Side-chain changes in a minibinder for a DUF2148 protein

The target is a DUF2148 domain-containing protein from the TACK group.

Target sequence: MLIDEGDAVKKAVEAVAVLMVASAKTAPKARGVDNIVCMVVTDKGILEKLAAKMRELAGRYGAFFERDADSVAGSDAVVLIGCRLVKLSLVKPDKWLLDADTVNSVVNLGIALGSAVKTASMLNIDNRIMFSVGVAAQELGLLDADIVYGVPLSIRGKNMYFDRQQSSARKP

Starting minibinder sequence: SSRRRFYPNPDGPAAVELDGKRYVIRSPEGRAEAQRLFMEYLRDLEMDFDEFMDRLEPIVERYGEEEQ

Modelled complex:
């Protein structure tokens, strides 16, 4: 059997995206409460709609949404990782500015995102965590969560998510 | 606006929440209509979330079953 490079790249991106979901779901969580939800996007039409929504939102949230939309449009997949805000029965420490249950719910998301992108990076899949992708995905209703981030994936000869033109400013 | 949401499924919405009540679309006919609308939503860059939900609600009314 022969598998051409294009099919191999597509299969590899999909396989890694699925493994990233596993990494996000098994990441350490406050009090063992699993408040993490995920979705994998591989359809080109959905990626294009996501990019279009991001461009629409740029006027409201900032120009970096347009740059990130270009990255999504060029990606082979996006992994959506979100959290639900859950009750953990934690008392807010006096010195904290934010509710402890809310903070720990979001820390779970941060750990899940870190675990997911480590999996992608270990398997040599180009990736970047993007706030903008998550906002657009929520607006489209693609993931049922309180806070969503997105992680575009690609396999190219050079990592597009950190390889901006020399004349372009680096984004956060 | 924040009172409506759908539960994403690769084959289109399987469930919808309207005003705090959850409805499930189980019949093959309802699933097929929901899937066709969802594919239209994904391909139509001008259809926003509210327009999609407005068109999904009649499908839920016809085929949806309220769930606790």
């Amino acid at each position: 059997m022969l598998i051409d490079e294009g099919d191999a790249v597509k299969k590899a991106v999909e396989a890694v995206a699925v493994l990233m979901v596993a990494s996000a779901k098994t990441a350490p969580k406050a009090r063992g409460v699993d408040n993490i939800v995920c979705m994998v996007v591989t359809d080109k039409g959905i990626l294009e709609k996501l990019a279009a929504k991001m461009r629409e939102l740029a006027g409201r949230y900032g120009a970096f949404f347009e740059r990130d939309a270009d990255s999504v449009a060029g990606s082979d997949a996006v992994v959506l990782i979100g959290c639900r805000l859950v009750k953990l029965s934690l008392v807010k420490p006096d010195k904290w500015l934010l509710d402890a249950d809310t903070v720990n719910s979001v820390v779970n998301l941060g750990i899940a995102l870190g675990s997911a992108v480590k999996t992608a990076s270990m398997l040599n899949i180009d990736n970047r965590i993007m706030f903008s992708v998550g906002v657009a995905a929520q607006e489209l209703g693609l993931l049922d969560a309180d806070i969503v981030y997105g992680v575009p994936l690609s396999i190219r000869g050079k990592n597009m998510y950190f390889d901006r033109q020399q004349s372009s400013a680096r984004k956060p | 606006s924040s009172r409506r949401r759908f539960y994403p499924n690769p084959d289109g919405p399987a469930a919808v929440e309207l005003d705090g009540k959850r409805y499930v679309i189980r019949s093959p006919e309802g699933r097929a209509e929901a899937q066709r609308l969802f594919m239209e939503y994904l391909r139509d860059l001008e259809m926003d979330f509210d327009e999609f939900m407005d068109r999904l609600e009649p499908i839920v009314e016809r085929y949806g079953e309220e769930e606790q």

All structures and binding effects here are computed predictions, not measurements.

The R43->H substitution is predicted to enhance affinity for the target. In the binder's first helix, R43 has no steady partner, whereas H43 hydrogen-bonds to target D43 and rests against target D43, G45 and I46. The compact ring probably suits this spot better than a long, flexible arginine. Elsewhere, binder M39 and L42 gain packing while F6 and P8 lose some. This mutant becomes the baseline, the best design so far and the one changed next.

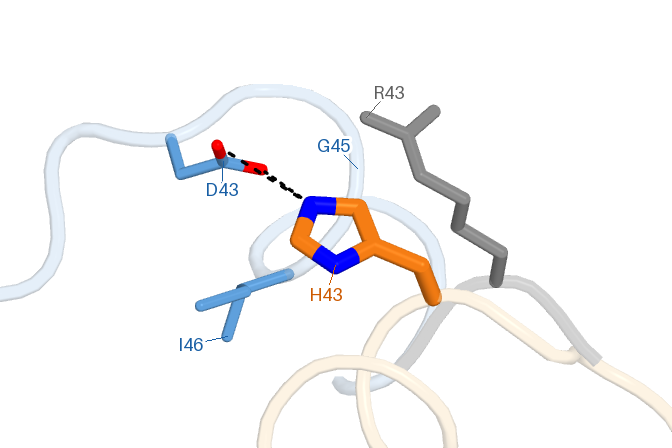
R43->H beside target D43, G45 and I46, with the old side chain gray, the new one orange and target residues blue. Dashes in these pictures mark polar contacts in a single prediction; the text goes by what most predictions agree on, which may be fewer bonds.

Y41->F is predicted to destabilize the complex severely. Binder Y41, in the same helix, lies against target K49 and L140, and hydrogen-bonds to K49 through its backbone and to the L140 backbone through its hydroxyl. Phenylalanine lacks that hydroxyl, and the mutant cannot be placed reliably on the target, suggesting that this baseline depends on it. Y41 stays.

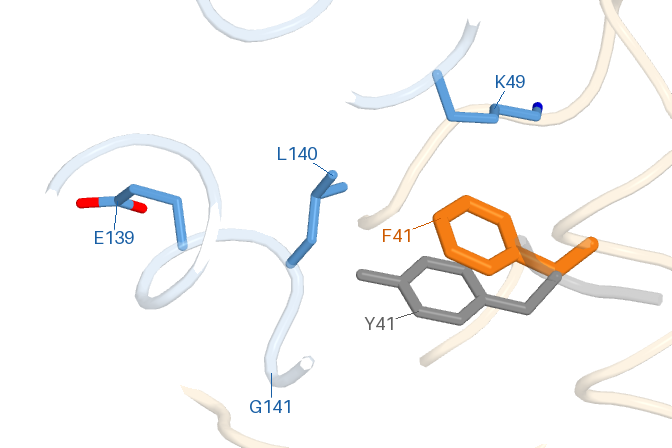
Y41->F with target K49, E139, L140 and G141.

The predicted effect of L42->M/L45->F on binding, judged against the baseline, is a reduction. Binder M42 keeps leucine's contacts with target I46 and L142, and F45, in the following loop, touches target E48 as well as K49. Binder F6 regains target G141, but binder M39 and H43 lose target I46. The new side chains may disturb packing around I46, though neither can be blamed alone. Both are dropped.

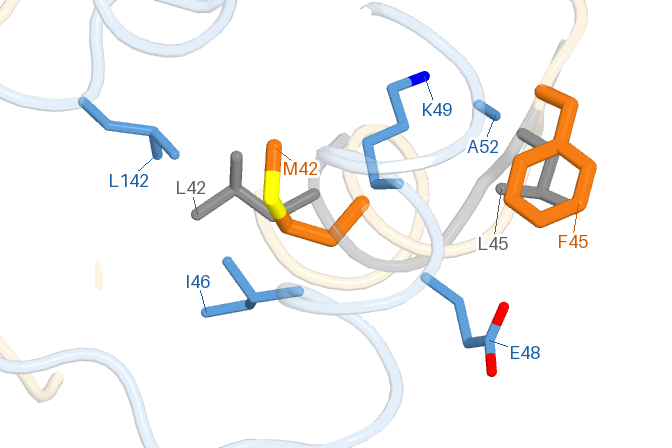
L42->M/L45->F with target I46, E48, K49, A52 and L142.

With L45->H/F49->Y in place, predicted binding falls. Binder H45 adds target E48 to the existing K49 contact, and Y49, in the binder's second helix, lies on target L140 as phenylalanine did. The contacts do not explain the decline, and the baseline stands.

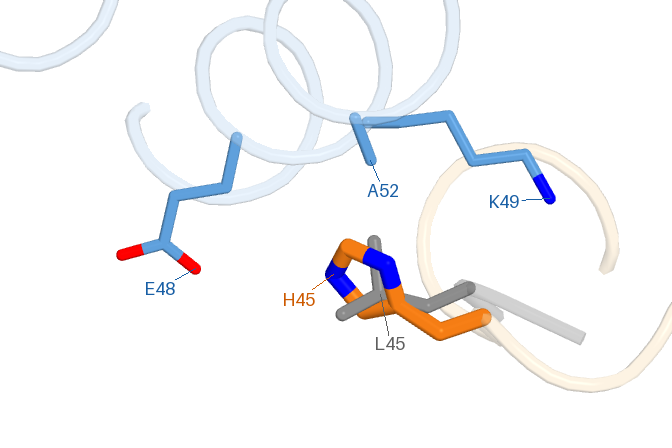
L45->H with target E48, K49 and A52.

Carrying H43->L/F49->H, the modelled complex appears far less stable than the baseline, and no dependable arrangement emerges. Leucine cannot make binder H43's hydrogen bond to target D43, and histidine puts a more polar ring where binder F49 met the hydrophobic target L140. Either could be costly, and neither is kept.

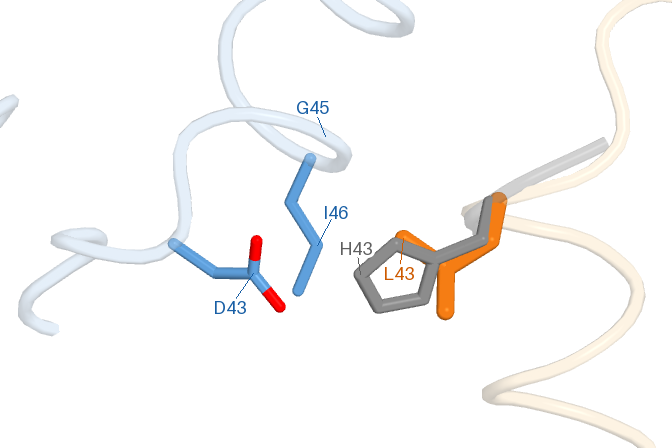
H43->L with target D43, G45 and I46.

The F6->L/L42->I mutant is predicted to bind much less tightly than the baseline, leaving its position uncertain. Binder F6, in the first strand, has no steady target contact, while L42 fits against target I46 and L142. Isoleucine branches closer to the backbone and may fit poorly there, but losing F6 could also affect the binder's fold. The pair is discarded.

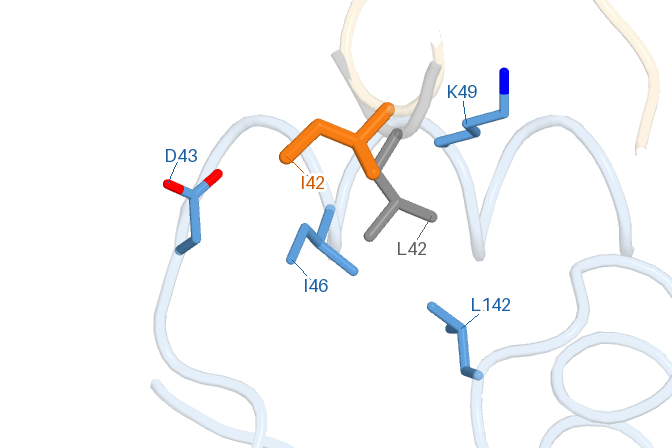
L42->I with target D43, I46, K49 and L142.

The L42->V/D44->E substitutions sharply reduce predicted affinity, and the model finds no convincing complex. Valine may be too short to span target I46 and L142. Glutamate lengthens a binder loop residue whose backbone hydrogen-bonds to target K49. Their effects cannot be separated, and the baseline holds.

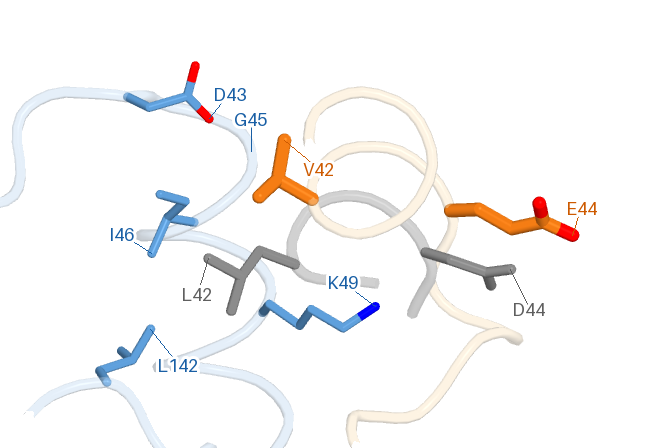
L42->V/D44->E with target D43, G45, I46, K49 and L142.

The computed outcome of D44->W is a strongly destabilized complex with no well-defined geometry. Binder D44 meets target K49 through its backbone, which tryptophan could also do, so contacts alone give no explanation. A small polar side chain may favor the turn that presents this backbone. Tryptophan is not retained.

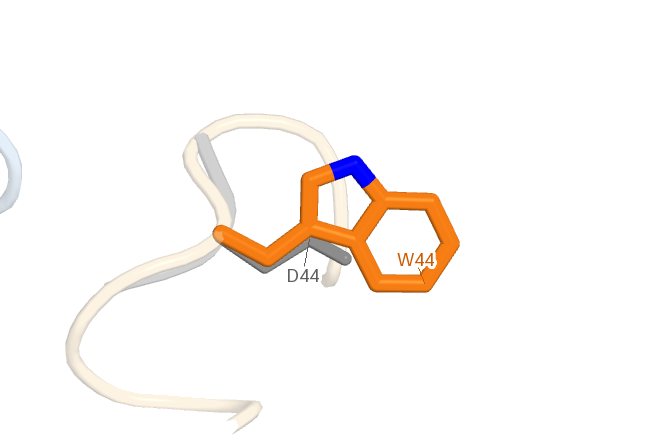
D44->W, with no target residue close enough to be drawn.

The predicted effect of Y7->R/P8->N/F49->T on binding is an improvement. In the binder's first strand, R7 keeps tyrosine's packing on target D144 and adds salt bridges to target D144 and D146. P8 only grazed target G141 and L142; N8, which has the backbone NH that proline lacks, forms a backbone-to-backbone hydrogen bond with G141 and packs against L142. Binder T49 trades packing on target L140 for a hydrogen bond to target K53.

Meanwhile, binder M39 leaves target I46, and binder Y41 loses its hydrogen bond to the target L140 backbone. The new polar interactions plausibly outweigh these losses, although this mutant cannot apportion the credit. All three changes enter the baseline.

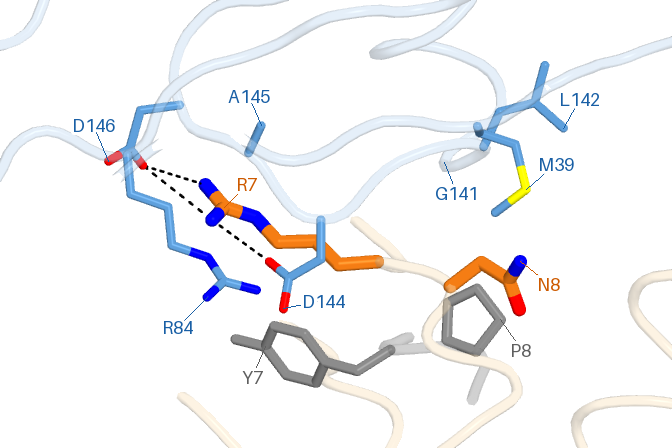
Y7->R/P8->N with target M39, R84, G141, L142, D144, A145 and D146.

With H43->E in place, predicted binding falls steeply and the binder has no clear placement. Glutamate removes the ring that lay on target G45 and I46 and brings a negative charge toward target D43, histidine's hydrogen-bond partner. Repulsion is a likely contributor, and H43 remains.

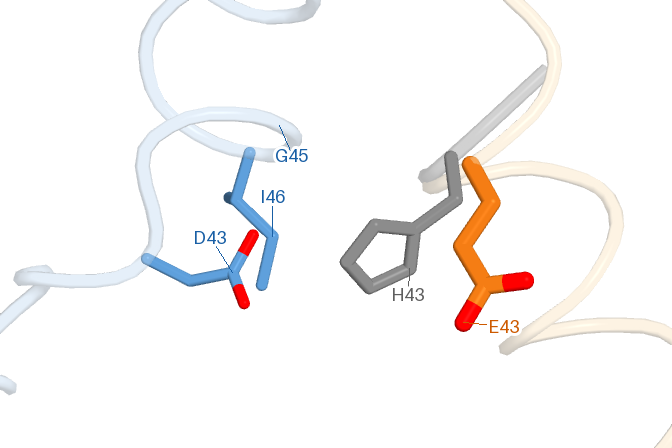
H43->E with target D43, G45 and I46.

Carrying A14->L, the modelled complex appears more stable than the baseline. This position in the binder's second strand makes no steady target contact before or after. Leucine might improve the binder's internal packing, but the interface offers no explanation. L14 is carried forward.

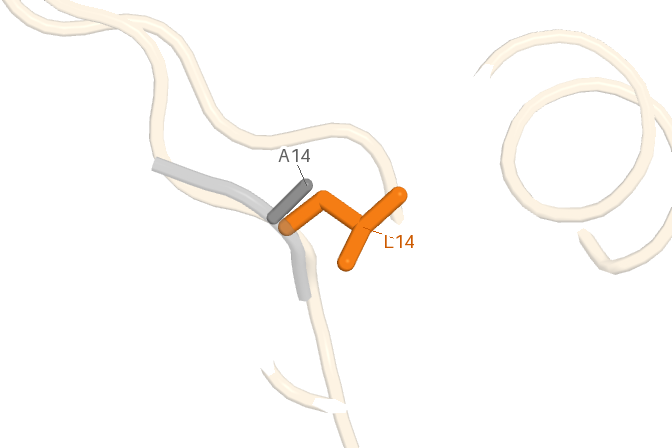
A14->L, with no target residue near enough to be shown.

The D11->N/Y41->F mutant is predicted to bind about as tightly as the baseline. Binder loop position 11 has no steady target partner with either side chain. Binder F41 preserves tyrosine's packing on target K49 and L140 and its backbone hydrogen bond to K49. With no gain, neither change is adopted.

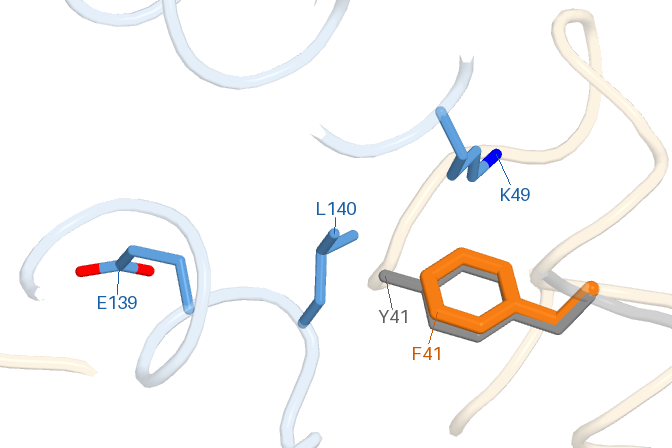
Y41->F with target K49, E139 and L140.

The Y41->F substitution alone is roughly neutral for predicted affinity, with the same contacts preserved. Earlier this change was very damaging, but the hydroxyl then bonded to the target L140 backbone. That bond has since gone, which probably makes the hydroxyl dispensable: the cost of a change depends on the design around it. The baseline keeps Y41.

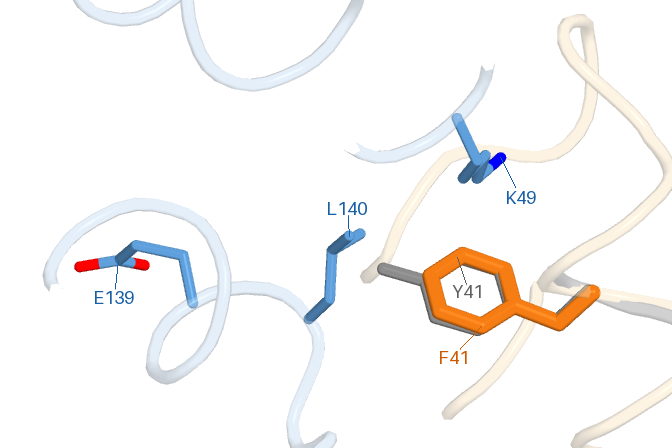
Y41->F alongside target K49, E139 and L140.

F38->Q/L42->E is predicted to destabilize the complex greatly, and no trustworthy structure results. In the binder's first helix, F38 covers target G141 and L142, and L42 adjoins it on target I46 and L142. Polar and charged side chains presumably suit this nonpolar patch badly. Both changes are rejected.

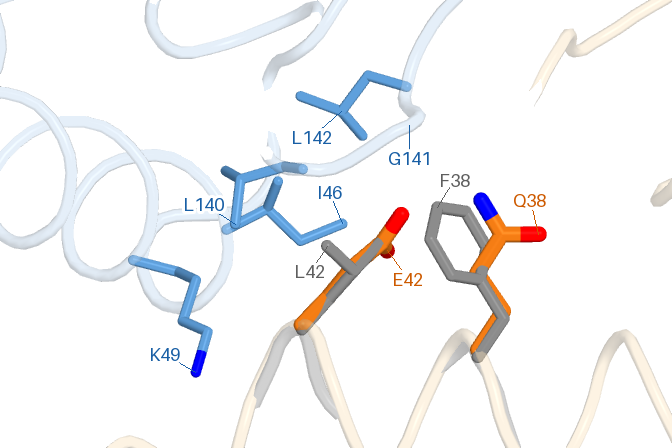
F38->Q/L42->E laid onto the earlier design's pose, with target I46, K49, L140, G141 and L142.

The predicted effect of F38->L/M47->F on binding is a large reduction, with no reliable docking. Leucine is hydrophobic but lacks the flat face that binder F38 lays over target G141. Binder M47 bonds to target K49 through its backbone, and a rigid ring might distort that loop. Either may be responsible, and the baseline is unchanged.

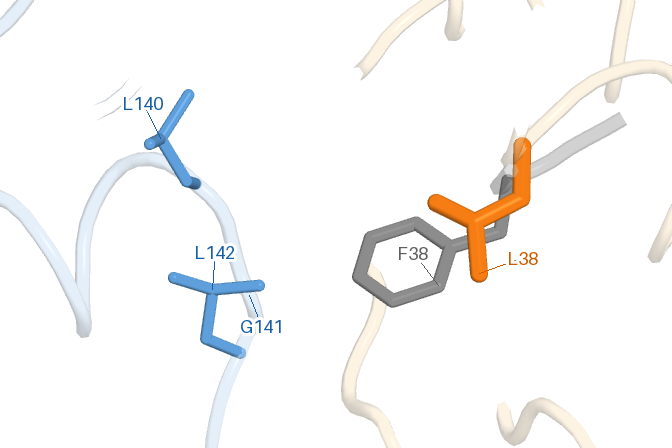
F38->L with target L140, G141 and L142.

With R7->L in place, predicted binding falls. Binder L7 still touches target D144 but cannot form arginine's salt bridges to D144 and D146. Binder R22 picks up a salt bridge to D144, apparently without making up the loss. This single change supports a role for positive charge at position 7, and R7 stays.

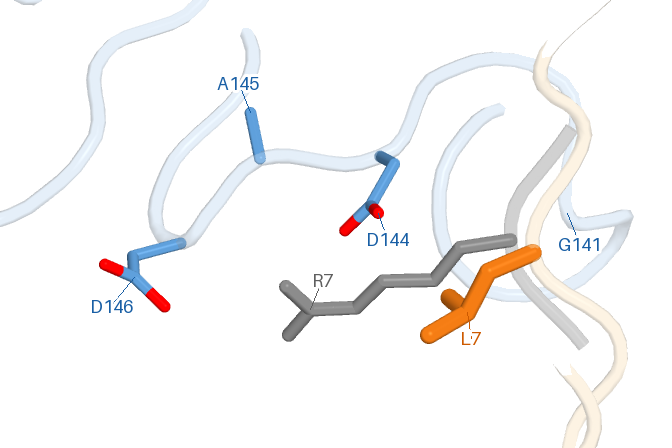
R7->L with target G141, D144, A145 and D146.

Carrying F38->L/L42->V, the modelled complex appears much less stable than the baseline and settles into no clear arrangement. Both binder side chains remain nonpolar but shrink, probably leaving gaps over target I46, G141 and L142. Hydrophobicity alone seems insufficient here, and the pair is set aside.

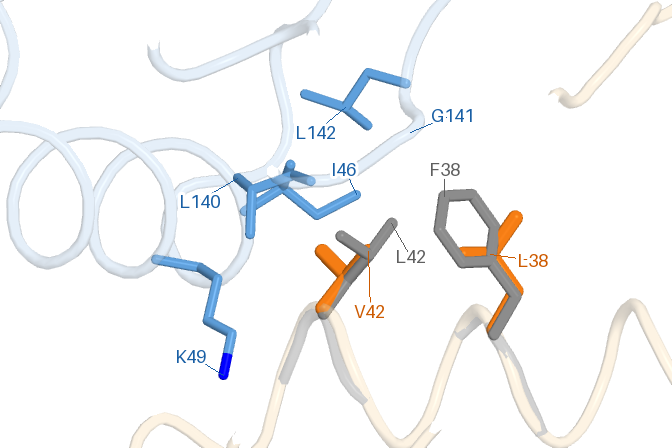
F38->L/L42->V laid onto the earlier design's pose, with target I46, K49, L140, G141 and L142.

The R5->E/D44->N mutant is predicted to bind more tightly than the baseline. Binder position 5, in the first strand, has no steady target contact before or after. Binder N44, similar in size to aspartate, keeps the backbone hydrogen bond to target K49, while binder R7 gains a hydrogen bond to the target A145 backbone. The benefit may be indirect and cannot be assigned to either change. Both join the baseline.

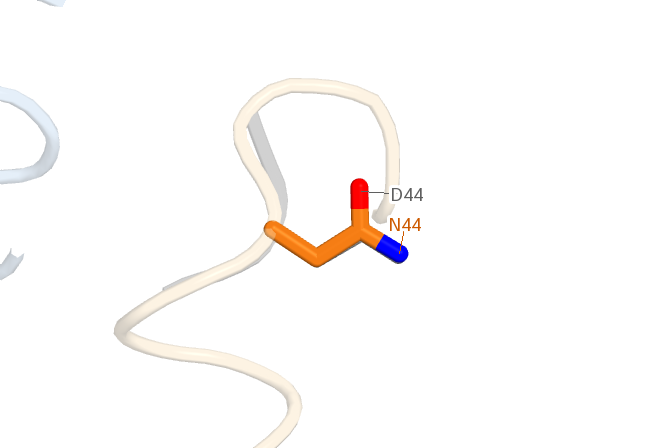
D44->N, with no target residue close enough to be drawn.

The L42->E substitution drastically reduces predicted affinity, leaving no credible complex. It puts a carboxylate where the binder's leucine packed against target I46 and L142, and burying that charge is probably expensive. This change is damaging even with F38 intact, so L42 is retained.

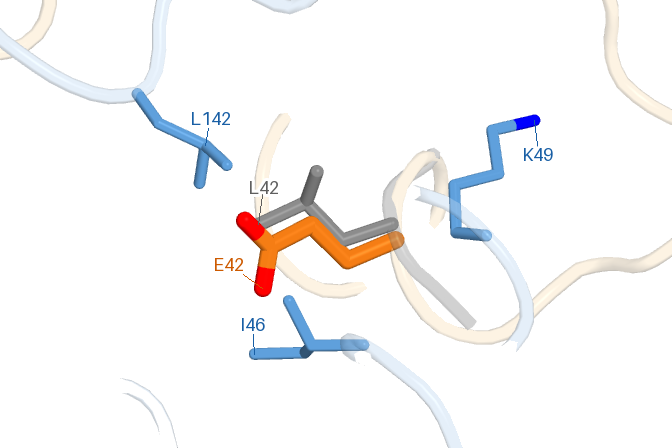
L42->E laid onto the earlier design's pose, with target I46, K49 and L142.

The best design carries R5->E/Y7->R/P8->N/A14->L/R43->H/D44->N/F49->T. Its interface is modelled with confidence, and it is predicted to bind far better than the starting design.

Final sequence: SSRREFRNNPDGPLAVELDGKRYVIRSPEGRAEAQRLFMEYLHNLEMDTDEFMDRLEPIVERYGEEEQ

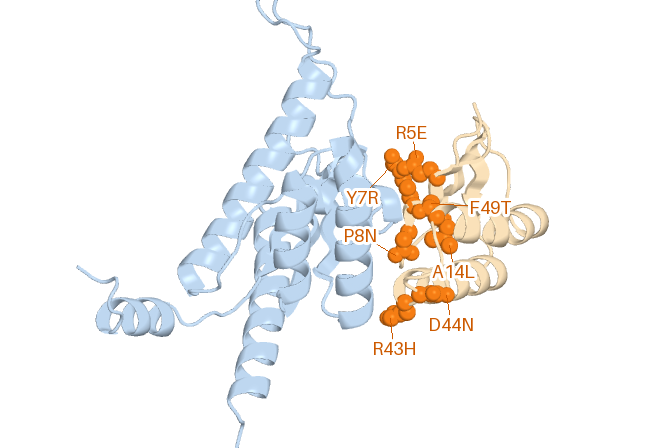
The final complex, with the target pale blue, the binder pale orange and side chains that differ from the start as orange spheres.

The predictions favor close nonpolar packing over target I46, G141 and L142, supplied by binder F38 and L42. Every mutant altering either fares worse, although only L42->E is tested alone. Next to them, binder H43 provides a compact ring that hydrogen-bonds to target D43.

Target K49 is held by the backbones of binder Y41, N44 and M47, with packing from Y41 and L45. Position 41 works with either tyrosine or phenylalanine in the later baseline, and position 44 appears to prefer a small polar residue. Along the binder's first strand, the predictions favor arginine at 7 facing target D144 and D146, together with N8's backbone bond to target G141. Binder P10 on target M39 and binder T49 on target K53 complete the interface.

The predictions argue against acidic residues at binder positions 42 and 43, a bulky ring at 44 and loss of the positive charge at 7. Less directly, they also disfavor shrinking or reshaping the side chains at 38 and 42.